# Side-chain swaps in a nanobody designed against a mycothiol-dependent enzyme

The target is a mycothiol-dependent enzyme of the maleylpyruvate isomerase family from Actinomycetota, or possibly one domain of it. The site spans several helices and neighbouring loops, with a mixture of aromatic, aliphatic and charged residues. All structures and binding effects here are computed predictions, not experimental findings.

Target sequence: MSNLSHVEYIDSFTADAAAIRDVFANAGPELPVPATPEWDLGRLVKHIGTVFVWGSGVVEQRPERVDPRSLDIGLPQERDDYGDWLVQKAGEAAAVMAEADPTDNCWSWGADSHALFWSRRLAHEISVHRWDVQSAVGSPEPINAALACDGLDEILENLAFRPDTDIRGVGERLHLHATDCEGEWLITVGVEGVEFKHEHDKGDVAARATASDLLLLILGRVVPSSIEIFGDVDQIDKWQERLKF

Starting nanobody: QVQLQESGGGLVQAGGSLRLSCAASGHTDLLGAMGWFRQAPGKEREFVGAIGLLRGITSYADSVKDRFTISRDNAKNTVYLEMNNLKPEDTAVYYCAASLIDDGFYFPEGIYLYWGQGTQVTVSS

Predicted complex (target, then binder):
């Protein structure tokens, strides 16, 4: 259930690529990125650009699955060029997405089997990493509230679509309440997997924060002590572990 | 351009332990995640666990949580699956798989582009 349009996703991931390039230009490829401790900035940028090439290839080859051997990421020889390369790959992805009807059948790994899946997925992939990168050099800009609410929807839609992930429980409930958009999520983990509803309910534990902080909480970037938690606060760590991938 | 090779499978008694290895070769620095899947006779292939290469975060299917552990050796481009307290229902072909992405929320089978040939694990009662 996309909260943004195809064009809005394209504009978002294009802007975030430029924002990451701006940090890269000043800090260089060896900058440590605490949110991605296994990788420096150069390696993270290489990863993001590779994901853009993959998503572009999937949409171009729709409805067929992409052959990974057909992907040429065009990586520059010098790591110092990775920032400009990222912007180039985002621009190429934007062009591919703009030519596609978002309702065309398109392979995906998630709940939405249309080309819209990929503009949405790319926007969310890079928005979190834009936050990671800015966080490494100072004060990150929040993720836009509408985009962050959409990011929570995307995660939960895909978790609910995939009952084969073996995420099981006995009816444990987590409530998320966004303070800066109309987002509310009641998440239940039962014997058949993950379900969610847009309902106001306390659950066993509830978190209240901006949509950006709620998304980042679920993704393990924001610690529970930095936001309002209601109910059994010790349960939030279990929820992060259960949902954190 | 990425090849995955599993090893360490075999026959083990119930309650025993086994360690699987997956060695990655080729353009391994493109990878964002590595994981383990298994397929028992007559069943669909199922997720066992994965490690995100971006943050080092592991995720496990509930059926193996607390019994299986994934770790890696970056110097050897190798991921391990330590399996403890094995049960007959763990009998399956175990596959190593790798993905270009690591989103950190779960590792659906469809994101894995590279697959190993599989290694048989048999747990006798």
């Amino acid at each position: 259930m996309s909260n943004l349009s195809h064009v809005e996703y394209i504009d978002s991931f294009t802007a975030d690529a430029a924002a990451i390039r701006d940090v890269f230009a000043n800090a260089g490829p060896e900058l440590p990125v605490p949110a991605t401790p296994e990788w420096d900035l150069g390696r993270l940028v290489k990863h993001i650009g590779t994901v853009f090439v993959w998503g572009s290839g999937v949409v171009e080859q729709r409805p067929e699955r992409v052959d990974p051997r057909s992907l040429d990421i065009g990586l520059p020889q010098e790591r110092d060029d990775y920032g400009d390369w990222l912007v180039q790959k985002a621009g190429e992805a934007a062009a591919v997405m703009a030519e596609a009807d978002p309702t065309d059948n398109c392979w995906s790994w998630g709940a939405d089997s249309h080309a819209l899946f990929w503009s949405r997925r790319l926007a969310h992939e890079i928005s979190v990493h834009r936050w990671d990168v800015q966080s490494a050099v100072g004060s990150p800009e929040p993720i836009n509230a509408a985009l962050a609410c959409d990011g929570l929807d995307e995660i939960l839609e895909n978790l609910a679509f995939r009952p084969d992930t073996d995420i099981r429980g006995v009816g444990e409930r987590l409530h998320l309440h966004a303070t800066d958009c109309e987002g509310e999520w009641l998440i239940t983990v039962g014997v058949e997997g993950v379900e969610f509803k847009h309902e106001h309910d306390k659950g066993d534990v509830a978190a209240r924060a901006t949509a950006s902080d709620l998304l980042l909480l679920i993704l393990g970037r924001v610690v529970p002590s930095s936001i309002e938690i209601f109910g059994d606060v010790d349960q939030i760590d279990k929820w992060q572990e259960r949902l954190k991938f | 351009q990425v090849q995955l090779q599993e090893s360490g499978g075999g026959l083990v008694q119930a309650g025993g332990s086994l360690r699987l290895s997956c060695a990655a070769s080729g353009h391994t620095d493109l990878l964002g995640a590595m994981g383990w899947f298994r397929q028992a006779p007559g069943k669909e292939r199922e997720f066992v666990g994965a490690i995100g290469l971006l943050r080092g975060i592991t995720s496990y299917a509930d059926s193996v949580k607390d019994r299986f552990t994934i770790s890696r050796d970056n110097a050897k481009n190798t991921v391990y699956l330590e399996m403890n307290n094995l049960k007959p229902e763990d009998t399956a072909v175990y596959y190593c798989a790798a993905s270009l992405i690591d989103d950190g929320f779960y590792f659906p089978e469809g994101i894995y582009l590279y697959w190993g040939q599989g290694t048989q694990v048999t747990v006798s009662s």

Each variant is made from the parent, meaning the best design up to that point. Swaps are always in the binder, and target residues are identified as such.

(1) The L54→I + L100→V + Y106→H + F107→S variant is predicted to bind far more weakly than the parent. In the parent, L54 rests against target T36, W39 and H129, and L100 against target T50 and W54. Y106 hydrogen-bonds to the backbone of target N158, while F107 only grazes the surface. The variant cannot be placed reliably, and no single swap can be blamed.

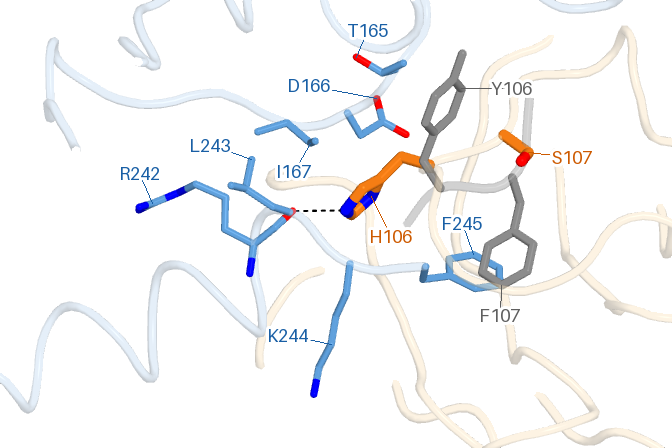
Y106→H + F107→S near target T165, D166, K244 and F245, with old side chains in gray, new ones in orange and target residues in blue. Dashes in these pictures mark polar contacts in a single prediction; only those that persist from model to model count as bonds in the text.

(2) When G104→P is introduced, predicted binding is greatly weakened. G104, in CDR3, shares a backbone hydrogen bond with target F245, whereas the variant has no dependable binding geometry. Proline lacks an amide hydrogen and restricts the backbone, either of which could disrupt this pairing.

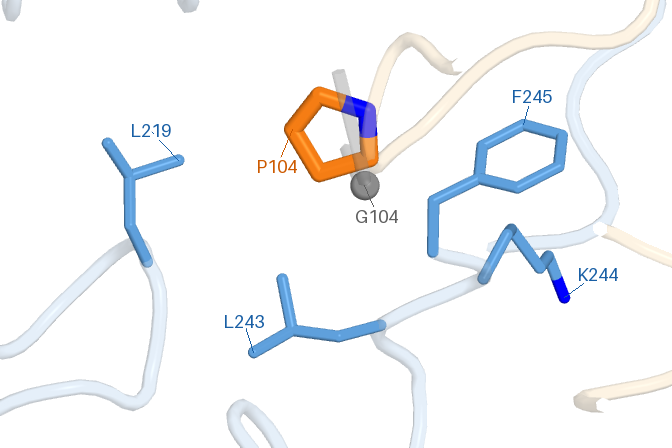
G104→P beside target L219, L243, K244 and F245.

(3) The complex bearing L30→F + I57→R + L100→E + L113→A is predicted to be looser than the parent's. The binder shifts, F30 meets target I73, and R57 gains a salt bridge to target D166. However, E100 gives up leucine's contacts with target H47, T50 and W54, and A113 those with target W54 and P68. Losing this largely nonpolar packing plausibly outweighs the gains.

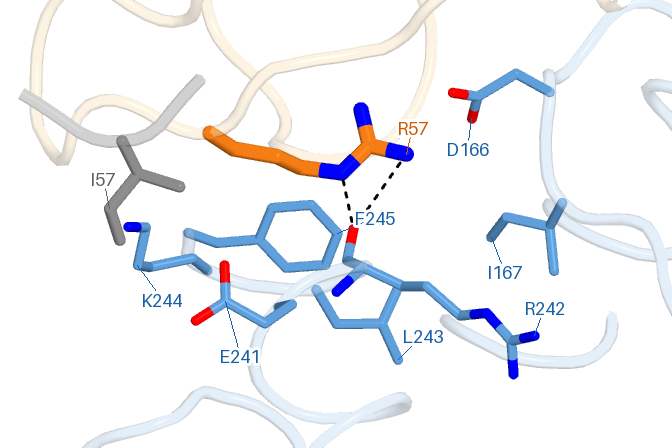
I57→R with target D166, R242, K244 and F245.

(4) Under R55→Q, computed affinity drops steeply. R55, in CDR2, hydrogen-bonds to the backbones of target A35, L219 and G220, whereas glutamine only brushes the area. Arginine's reach and multiple donors apparently matter more than any repulsion from nearby target R221.

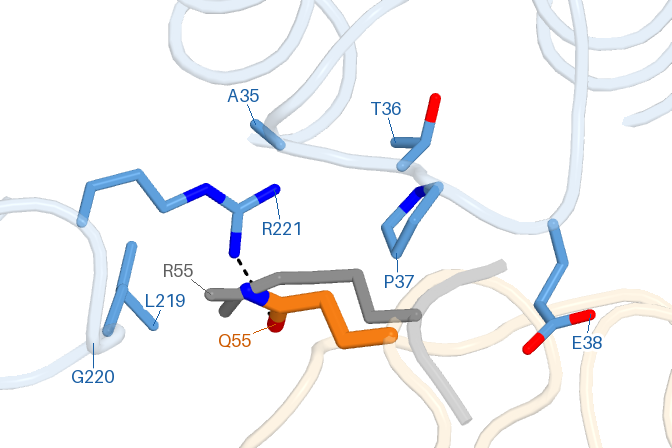
R55→Q among target A35, P37, L219, G220 and R221.

(5) For the L31→K + P108→M variant, modelled binding is far weaker than the parent's. L31 originally makes a backbone hydrogen bond to target R43, and P108 lightly touches target W109 and R162. No reliable complex emerges, and these modest contacts do not explain so large a loss.

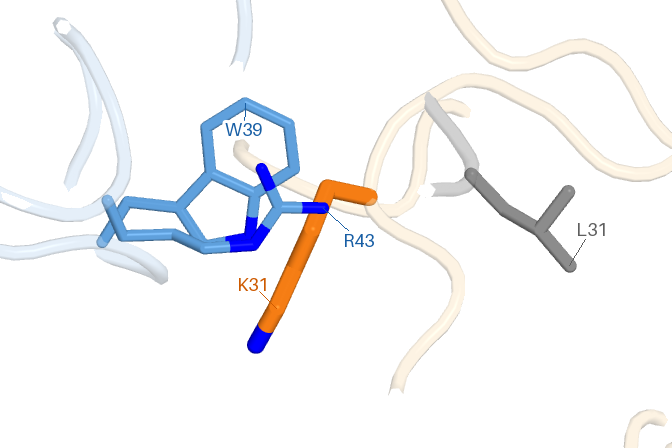
L31→K near target W39 and R43, with the variant laid onto the parent's pose.

(6) When Y106→F is introduced, predicted binding is sharply weakened. Removing the hydroxyl eliminates the hydrogen bond to the backbone of target N158, and the ring leaves target L159, R162 and T165. Binder L100 and I101 also lose contacts, suggesting that the hydroxyl helps position CDR3 in this parent.

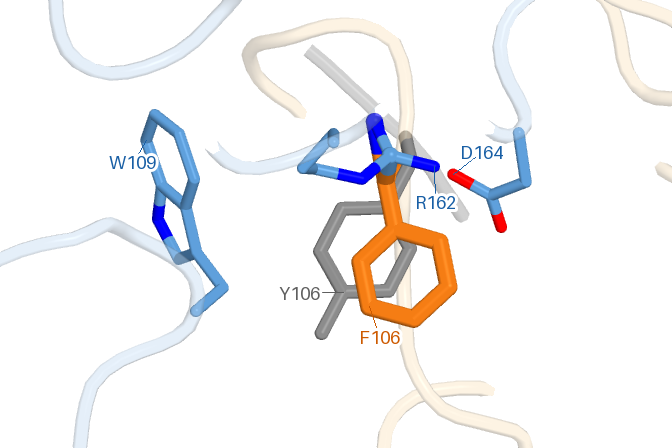
Y106→F near target W109, R162 and D164, with the parent laid onto the variant's pose.

(7) With G32→H + R55→I + F105→I + Y106→F, the complex is expected to be much looser than the parent's. Its geometry is uncertain, but the new side chains at 55 and 106 cannot supply the old hydrogen bonds. F105 originally lies against target I155 and F245, while G32 makes little contact. Y106→F is damaging alone and might suffice to explain the result.

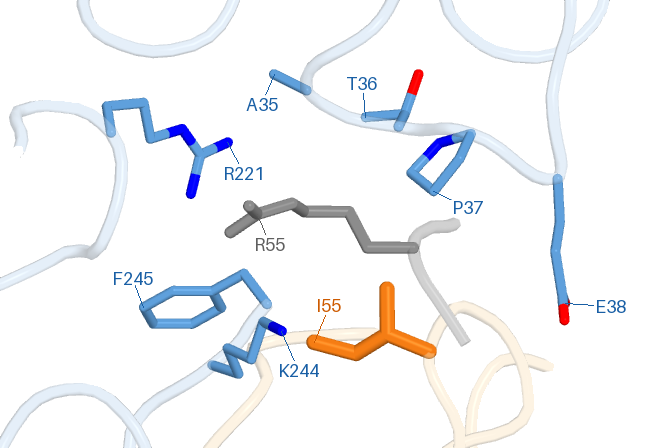
R55→I near target A35, P37 and R221.

(8) Under D102→H + Y106→V, predicted affinity falls markedly. D102 only skims target H47 in the parent, while valine can reproduce neither the reach of Y106 nor its hydrogen bond to target N158. With no trustworthy placement and both swaps made together, the cause remains unresolved.

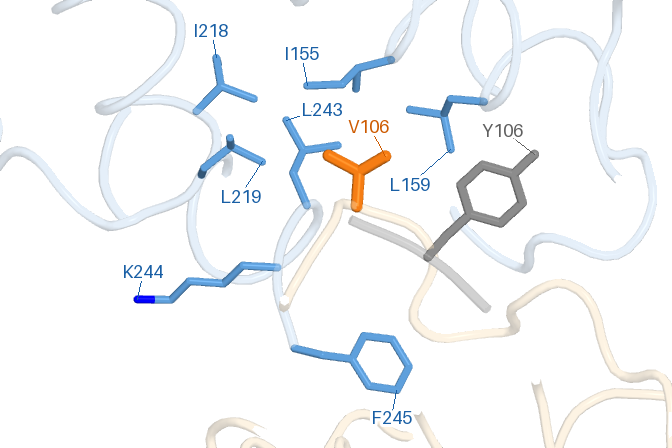
Y106→V with target I155, L159, L219 and F245.

(9) The L30→I + L53→F + D103→G + Y106→L variant is predicted to bind more strongly than the parent, which it replaces. F53 packs against target W39, where L53 made a backbone hydrogen bond. L106 trades tyrosine's hydrogen bond for packing against target W109, N158 and L159, so the hydroxyl is dispensable in this setting. I30 stays peripheral, and G103 loses the salt bridge to target R121. The aromatic contact at 53 is a plausible source of the gain, although it is not isolated here.

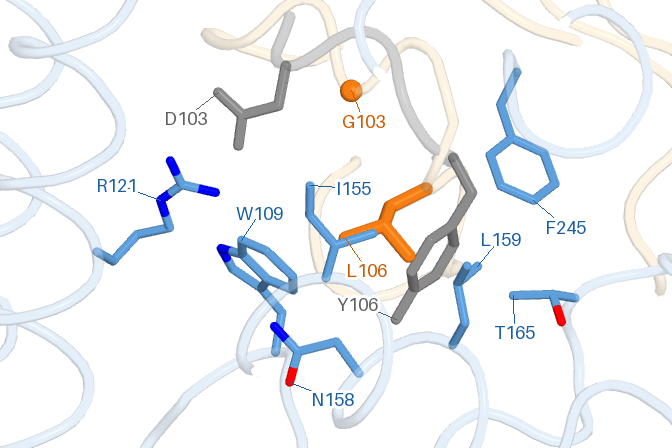
Y106→L + D103→G with target W109, R121, N158 and L159.

(10) When G103→D is introduced, modelled binding improves, and this variant becomes the parent. Glycine scarcely reaches target F245, whereas the restored aspartate pairs with target R121 and lies against target W109. Binder D62 also gains a salt bridge to target R168. The preceding improvement therefore probably came despite the loss of aspartate.

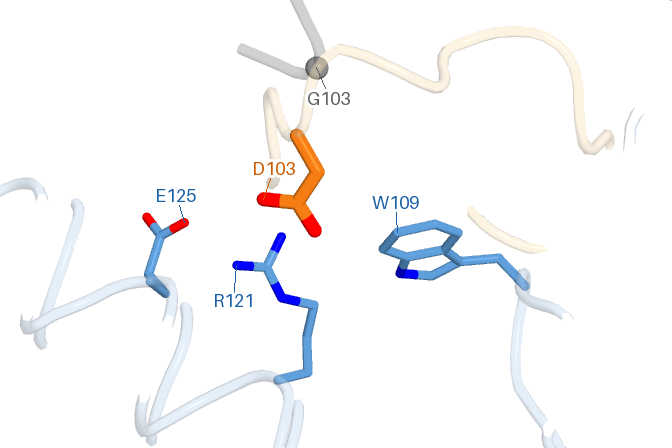
G103→D beside target W109, R121 and E125.

(11) The complex bearing L106→Y + P108→R is predicted to be tighter than the parent's, and both swaps are kept. P108 rests on target W109 and R162, while R108 forms a salt bridge with target D164 and hydrogen-bonds to the backbones of target N158 and F161. L106 has no stable contact in this parent, and Y106 merely grazes target K244. The contacts thus point to arginine, though neither swap is tested alone. The gain comes even as the salt bridge from binder D62 disappears.

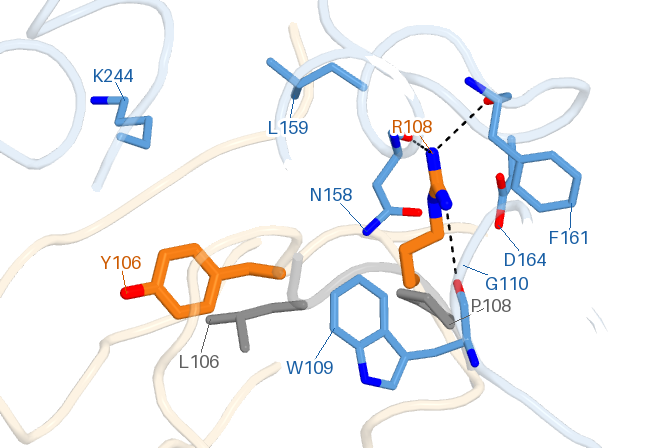
L106→Y + P108→R with target N158, F161, D164 and K244.

(12) Under F53→I, computed affinity goes down sharply. Isoleucine loses the packing against target W39, and binder R55 loses its hydrogen bond to target G220. This single swap suggests that a broad aromatic ring suits the tryptophan in a way that a branched hydrophobic side chain does not.

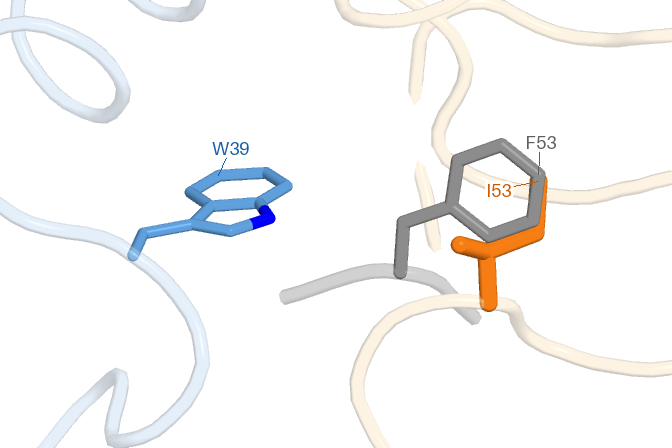
F53→I beside target W39.

(13) For the T58→Q variant, predicted binding is on par with that of the parent, which is retained. Both residues hydrogen-bond to target K244 through their own backbone, which probably explains why the side chain matters little.

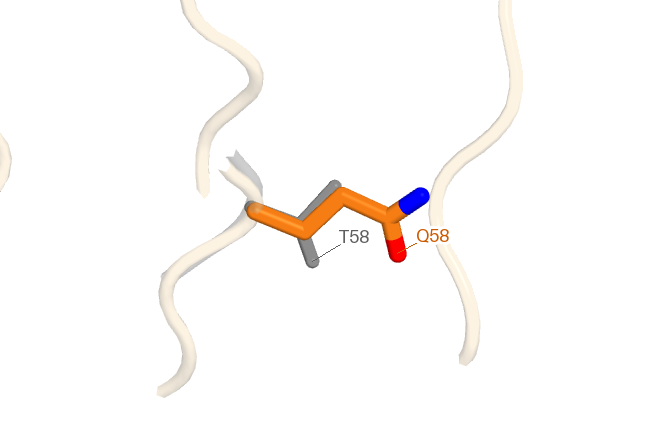
T58→Q, with no target residue close enough to be drawn.

(14) When G32→A + D103→E + R108→S + L113→G is introduced, modelled binding is essentially unchanged, and the parent stays. E103 preserves the salt bridge to target R121, and A32 adds only glancing contacts. S108 loses arginine's polar interactions but meets target R162, while G113 gives up packing against target W54 and P68. New contacts from binder F47, R55 and F107 may compensate, but the contacts do not clearly explain the tie.

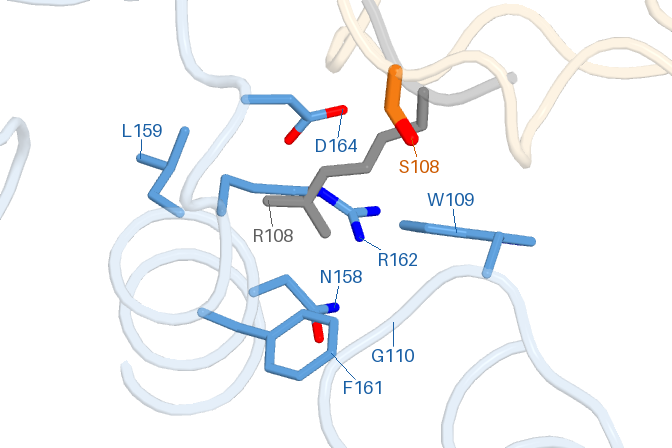
R108→S near target N158, F161, R162 and D164.

The best design overall is variant 11, which differs from the start by L30→I + L53→F + P108→R. It is predicted to bind far better than the starting nanobody, and its interface is modelled with confidence.

Final sequence: QVQLQESGGGLVQAGGSLRLSCAASGHTDILGAMGWFRQAPGKEREFVGAIGFLRGITSYADSVKDRFTISRDNAKNTVYLEMNNLKPEDTAVYYCAASLIDDGFYFREGIYLYWGQGTQVTVSS

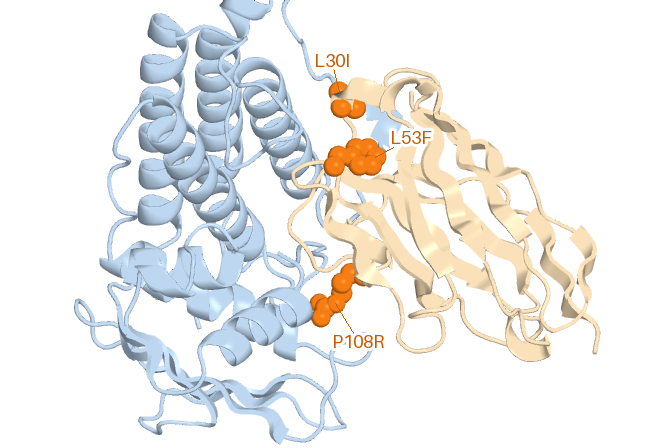
The final complex, with the target in pale blue, the binder in pale orange and side chains that differ from the start as orange spheres.

In CDR2, the predictions favor an aromatic ring at 53 against target W39 and an arginine at 55 that reaches the backbones of target A35 and G220. In CDR3, they favor an acidic residue at 103 facing target R121. Arginine at 108 appears to suit target D164, although serine is tolerated alongside other swaps.

Nonpolar residues carry much of the remaining modelled interface, though none of the following is varied alone. Binder L54 meets target W39, binder L100, I101 and L113 cover target W54, and binder F105 lies against target W109, L159 and F245.

The predictions disfavor isoleucine at 53, glutamine at 55 and proline at 104, and less certainly a charge at 100. Position 106 depends on context: phenylalanine is costly in the starting design, whereas tyrosine and leucine both appear in improved ones.